Q: What surface does this nanobody cover on its target, an MGMT family protein from Thermoprotei?

The target sequence is: MARRSIGAEAIEEAVYILLMLIPLGRVTTYSSLARTLGISPRTVGRILSRNRNIVVIPCHRVVMRDGRIGGYTPGGVGIKKRLLELEGVRFRGDRVDPGCVIDIAEMLGVGRRSRAPNI

The starting nanobody is: QVQLVESGGGLVQAGGSLRLSCAASGFTLRRSIAHWYRQAPGKEREWVAAIVVPAGTTHYADSVKGRFTISRDNAKNTVYLQMNSLKPEDTAVYYCNVKTLLSSGTIANYWGQGTQVTVSS

Predicted starting complex, target first:
Amino acid sequence: MARRSIGAEAIEEAVYILLMLIPLGRVTTYSSLARTLGISPRTVGRILSRNRNIVVIPCHRVVMRDGRIGGYTPGGVGIKKRLLELEGVRFRGDRVDPGCVIDIAEMLGVGRRSRAPNI
Amino acid sequence: QVQLVESGGGLVQAGGSLRLSCAASGFTLRRSIAHWYRQAPGKEREWVAAIVVPAGTTHYADSVKGRFTISRDNAKNTVYLQMNSLKPEDTAVYYCNVKTLLSSGTIANYWGQGTQVTVSS
Repeated sequence: MARRSIGAEAIEEAVYILLMLIPLGRVTTYSSLARTLGISPRTVGRILSRNRNIVVIPCHRVVMRDGRIGGYTPGGVGIKKRLLELEGVRFRGDRVDPGCVIDIAEMLGVGRRSRAPNI
Repeated sequence: QVQLVESGGGLVQAGGSLRLSCAASGFTLRRSIAHWYRQAPGKEREWVAAIVVPAGTTHYADSVKGRFTISRDNAKNTVYLQMNSLKPEDTAVYYCNVKTLLSSGTIANYWGQGTQVTVSS
């Protein structure tokens, strides 16, 4: 087992928990996760690339801000796109339909101003 | 049986401090994002602070940064809001809100009943 600082291990676990909150048929972005956790999008990407529980932890549901899929370990972009399509995610060419993209920070109410719809 | 119970509210003079507690029962906060909201009479409910419980990462509304601190105690299954340098405009009912990932895989959204904070000048 790799020995990591408690802070790094906690951040990785939080990324995985947030991913599990993403509904089927929807995706979020690296920047949305990064903002929620106070880390860089590059750090999010690194954590996702090390995910060994791809069946349980849906790291394929994280895309770039402009809807491009980005990398996916294992199997690459082709597998990631296929998984998203099977889950009901719609595409416009090689980009995820903006209607399928959620800002997980807004969904969870982090940083929102006074009015939270239906919370 | 799921509950969120806020406590620690009261009447305090401007410049004073209060510590609010939100005790959870019937589920564990470990897989949660916890929030504090507040609502003054005649105003919209306002987000105050959040904590991503597993990571300990915190977020604050601009109006409370530097004065309020959100924290958690996993052993007591409780989230706290330490409120320092209180101002009359902090007067509101404060609500705890928790979005949590249940063992079933579903997301639950729980609200407490609120605790009144009144800051006199």

A: The modelled site is a mostly helical patch with adjoining loops, although the starting design has no reliable placement on the target. All structures and binding effects here are computed predictions, not laboratory measurements. Numbering runs sequentially along each chain and follows no antibody scheme.

Q: The first round is H59→W, in the binder's CDR2. What happens?

A: Predicted binding is weaker, so the parent sequence, meaning the best design so far, keeps histidine. Neither version docks convincingly, which leaves no contacts to explain the difference.

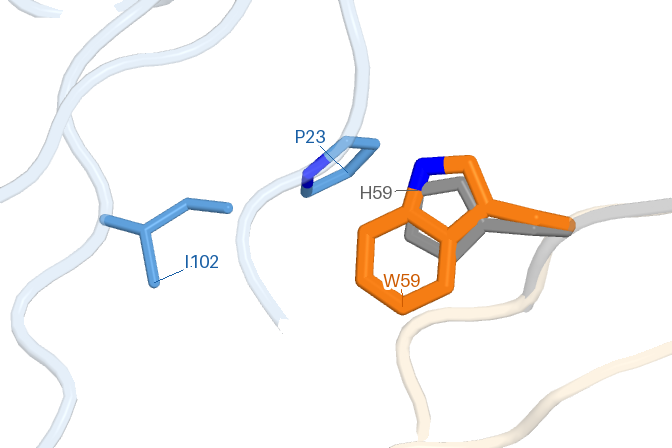
H59→W with target P23 and I102, the old binder overlaid on the new pose; close-ups show old side chains gray, new ones orange and target residues blue. In every panel, a dashed line is a polar contact in that particular model; some don't hold up in repeat predictions, and the text doesn't count them.

Q: What about P54→I, in the same loop?

A: The predicted effect is positive, and this becomes the parent sequence. The binder now takes a defined position, with I54 against target E13, A14 and I17. Isoleucine probably fits this helix face, and removing proline may also free the loop's backbone.

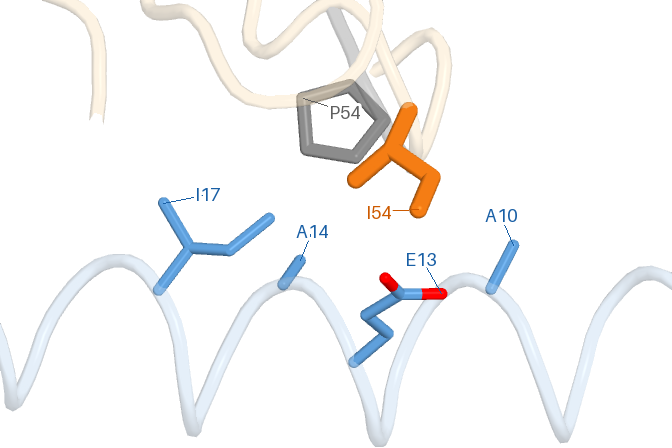
P54→I with target A10, E13, A14 and I17.

Q: How does R30→Y/I107→L fare?

A: Predicted binding is about the same, so the parent sequence stays. In CDR1, R30's salt bridge to target E13 gives way to a hydrogen bond and packing from tyrosine, which may compensate. In CDR3, I107 touches target M20 and L21, while leucine keeps only L21.

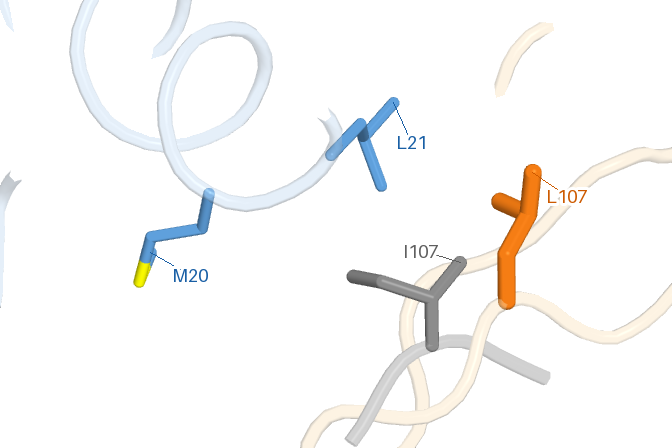
I107→L with target M20 and L21.

Q: And R30→G/R31→I?

A: This is expected to be a much weaker binder and is dropped. Both arginines form salt bridges with target E13, and R31 also lies against target I17. The variant has no dependable pose, plausibly because neither new side chain can partner the glutamate.

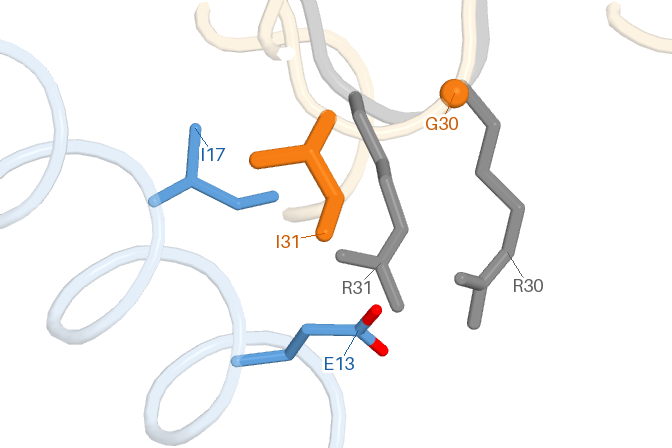
R30→G/R31→I overlaid on the earlier pose, with target E13 and I17.

Q: What does V52→L do in CDR2?

A: The predicted effect is neutral, and valine stays. V52 rests on target L37, whereas leucine only grazes A14 and L37. Binder R31 also loses its salt bridge to target E13, H35 its contact with target L108, and W47 its hydrogen bond to the target's G109 backbone. The contacts don't explain why these losses cost so little.

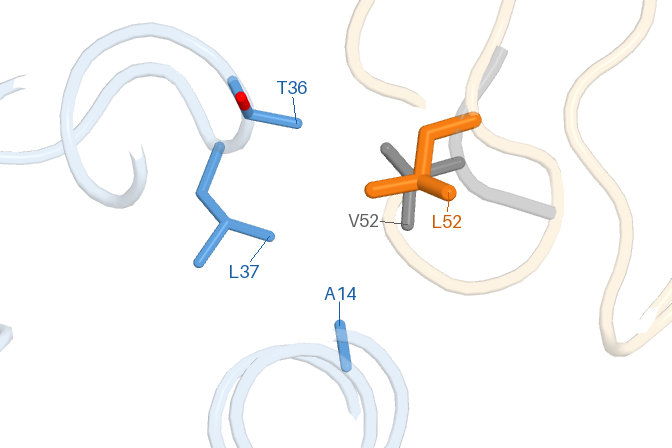
V52→L with target A14, T36 and L37.

Q: What comes of I54→L/T57→N?

A: Predicted binding is far weaker, and neither change is kept. In the parent sequence, I54 meets target E13, A14 and I17, while T57 sits against target L37 and hydrogen-bonds to its backbone. The replacements are chemically similar, yet docking becomes uncertain. Shape may matter, since both lose the branch next to the backbone, but either change could be responsible.

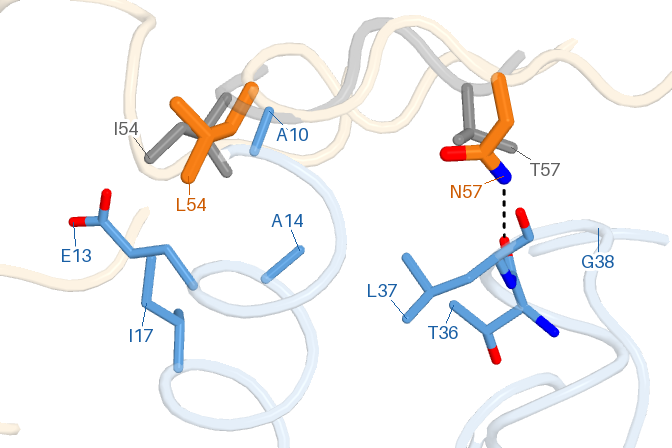
I54→L/T57→N with target A10, E13, A14, I17, T36, L37 and G38.

Q: How about I33→R/A55→N?

A: It is a much poorer predicted binder, so the pair is discarded. I33 in CDR1 contacts target L18 and L108, and A55 in CDR2 brushes target A10, I11, A14 and L37. The variant finds no settled position. A charge among leucines could be costly, as could a larger polar group at 55.

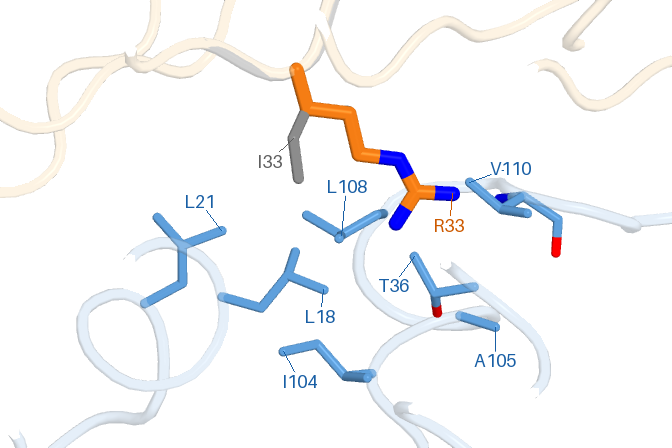
I33→R overlaid on the earlier pose, with target L18, L21, T36, I104, A105, L108 and V110.

Q: What happens with V52→I/T100→P?

A: Predicted binding is stronger, and both changes enter the parent sequence. I52 reaches target T36 as well as valine's partner, L37. Position 100 in CDR3 has no lasting target contact before or after. The gain comes despite binder H35 losing target L108, and binder W47 losing its packing and backbone hydrogen bond with target G109. A fuller fit at 52 or a stiffer CDR3 might account for it, but the two can't be separated.

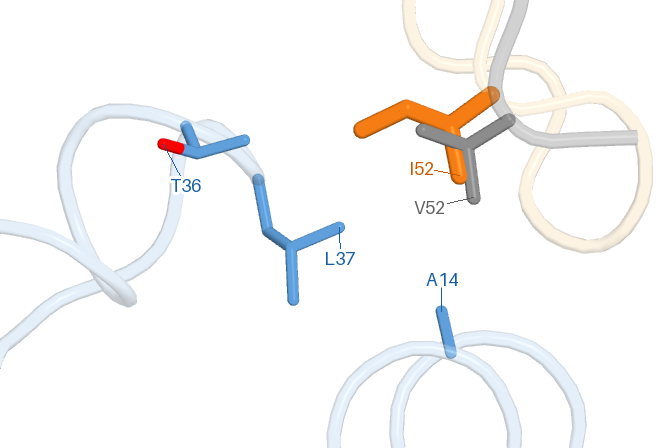
V52→I with target A14, T36 and L37.

Q: And I54→Y/N109→V?

A: The predicted effect is strongly negative, so the parent sequence stands. The variant cannot be placed reliably. Tyrosine may be too bulky for I54's spot against target E13, A14 and I17. Binder N109, in CDR3, makes no consistent target contact, though changing it could disturb the loop.

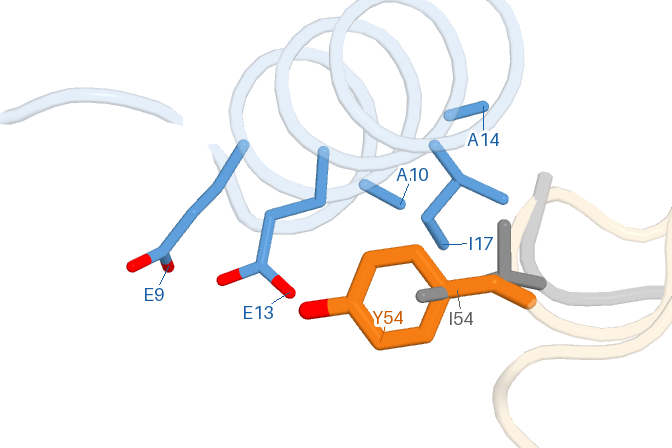
I54→Y with target E9, A10, E13, A14 and I17.

Q: What does the round with I107→T show?

A: This is expected to be a much stronger binder, and it becomes the parent sequence. I107 leans on target L21, while threonine has no persistent contact. Binder L101 now reaches L21, and T57 gains a hydrogen bond to the target's L37 backbone, although I54 loses target I17. Since the earlier leucine variant kept the L21 contact without a gain, a smaller, more polar residue may let the loops settle better.

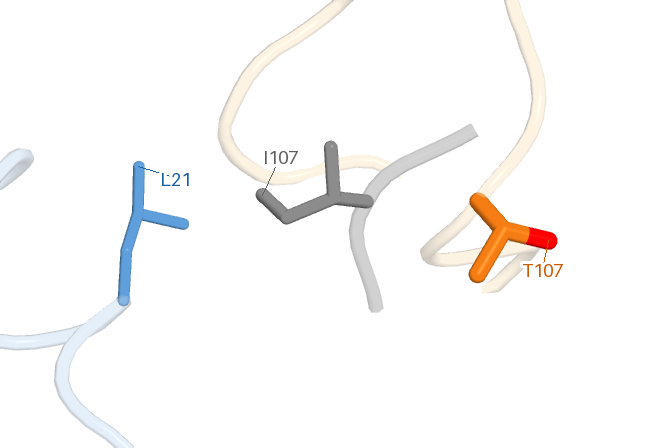
I107→T with target L21.

Q: What about T57→I?

A: Predicted binding is much weaker, and threonine stays. Isoleucine touches target I11 and L37 but has no hydroxyl for the backbone hydrogen bond. The binder shifts: its H35, L101 and T107 pick up target L108, M20 and L21 respectively, while H35 loses target G109 and I52 loses target T36 and L37. The hydrogen bond seems to help hold CDR2 in place.

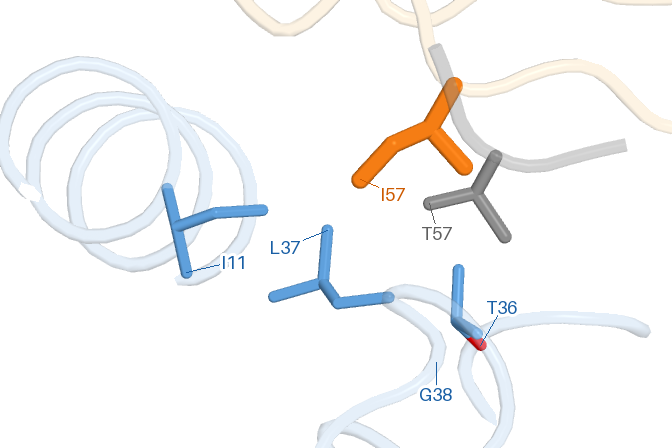
T57→I with target I11, T36, L37 and G38.

Q: And next door, T58→V?

A: Predicted binding is essentially unchanged, and the change is not adopted. Neither residue engages the target steadily, which may be why this hydroxyl is dispensable.

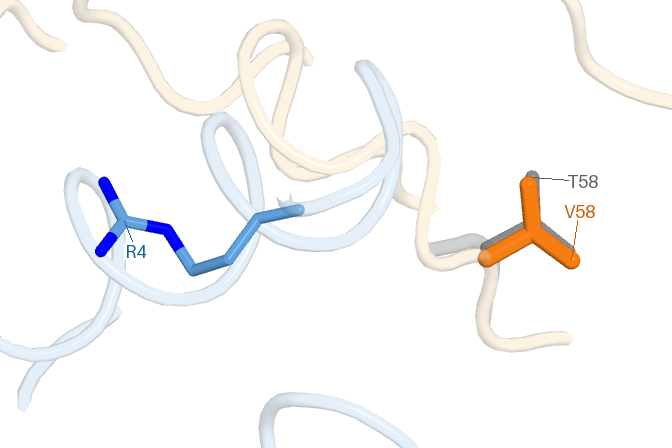
T58→V with target R4.

Q: How does L101→K turn out in CDR3?

A: It makes a far poorer predicted binder, so leucine remains. L101 spans target I17 and L21, whereas lysine keeps only I17. The likely cost is lost packing, plus a charge beside a hydrophobic surface.

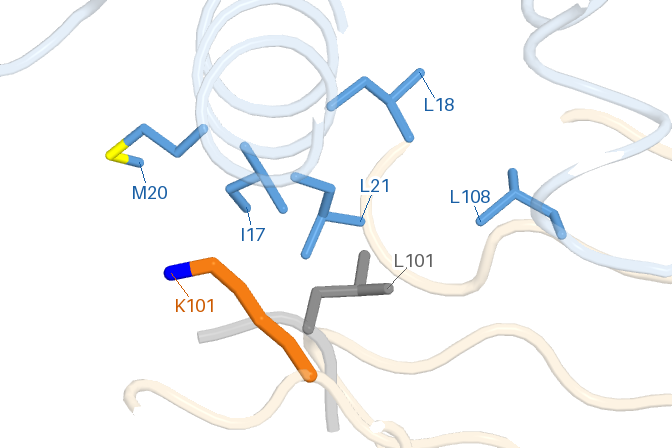
L101→K with target I17, L18, M20, L21 and L108.

Q: What follows from A50→V in CDR2?

A: The predicted effect is large and negative, and alanine is retained. A50 lightly touches target V110, while valine skims target L108 in a shifted pose. Binder I33 gains target I17 and L21, and binder E44 forms a salt bridge with target R115. However, H35 leaves target G109, and I52 leaves target T36 and L37. The extra bulk may push the binder out of position.

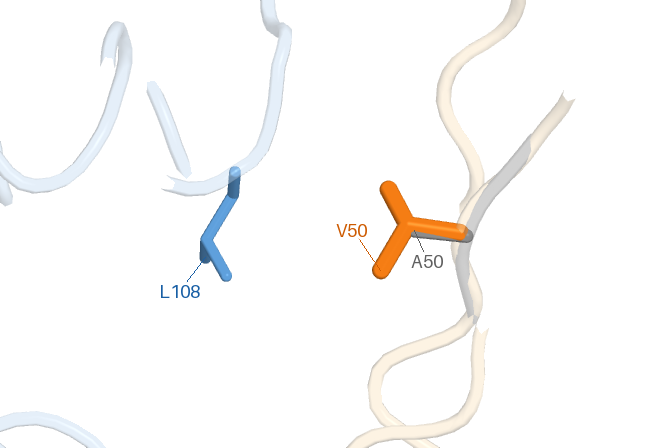
A50→V with target L108, the old binder overlaid on the new pose.

Q: What does I52→T do?

A: Predicted binding is far weaker, so isoleucine stays. Threonine keeps target L37 but loses T36. The pose moves, bringing binder A55 onto target I11 and taking binder W47 off target V110. Valine, leucine and isoleucine are all tolerated at 52, so polarity is the likely problem.

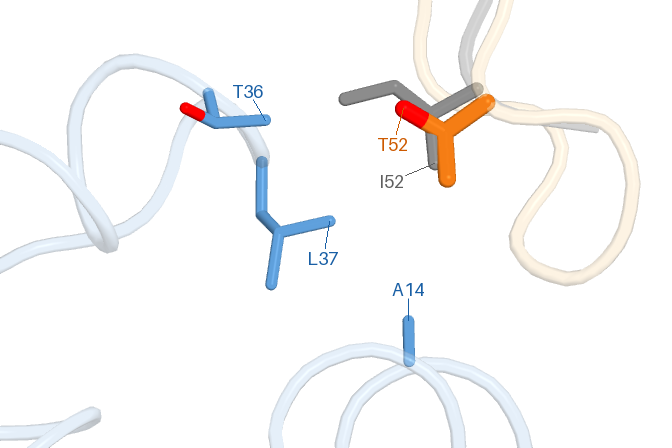
I52→T with target A14, T36 and L37.

Q: And R31→K in CDR1?

A: It is a comparable predicted binder, and the parent sequence keeps arginine. Lysine preserves both the salt bridge to target E13 and the contact with target I17, suggesting that either long, positive side chain serves.

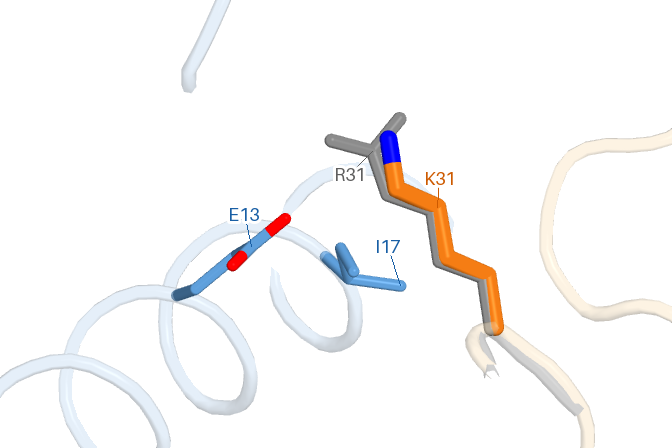
R31→K with target E13 and I17.

Q: Which design is best overall?

A: The one carrying V52→I/P54→I/T100→P/I107→T. It is expected to be a much stronger binder than the start, and its interface is modelled with confidence.

Its sequence is: QVQLVESGGGLVQAGGSLRLSCAASGFTLRRSIAHWYRQAPGKEREWVAAIIVIAGTTHYADSVKGRFTISRDNAKNTVYLQMNSLKPEDTAVYYCNVKPLLSSGTTANYWGQGTQVTVSS

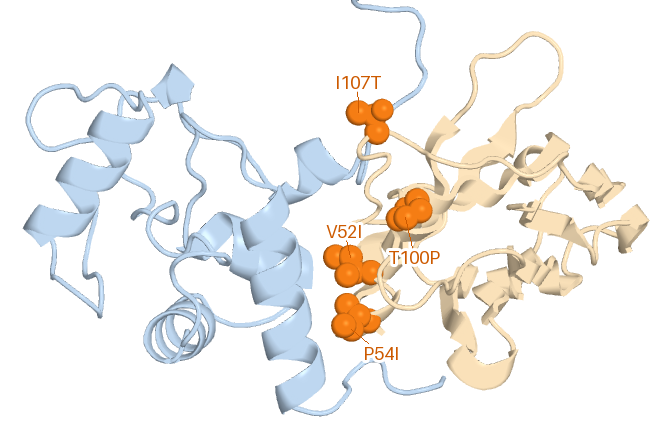
The final complex, with the target pale blue, the binder pale orange and side chains that differ from the start as orange spheres.

Q: So what does this target want from a binder?

A: The predictions favor closely fitted hydrophobic side chains on its helices: binder I54 on target E13 and A14, I52 on target T36 and L37, and L101 on target I17 and L21. Binder I33 adds target L108, and L102 adds target I17 and M20, though neither is tested alone.

They also favor specific polar partners: binder T57 for the target's L37 backbone, a long positive residue at 31, and a positive or hydrogen-bonding one at 30, both facing target E13. Binder H35 and H59 hydrogen-bond to the backbones of target L108 and T36 respectively, and framework W47 covers target V110 and G111. At binder position 50 the predictions prefer alanine to valine, and at 107 threonine to isoleucine.

They disfavor polarity at binder position 52, lysine at 101, isoleucine at 57 and, in the starting design, tryptophan at 59. Less certainly, because the evidence comes from paired changes, they also argue against reshaping I54, putting a charge at 33, or leaving target E13 without a polar partner.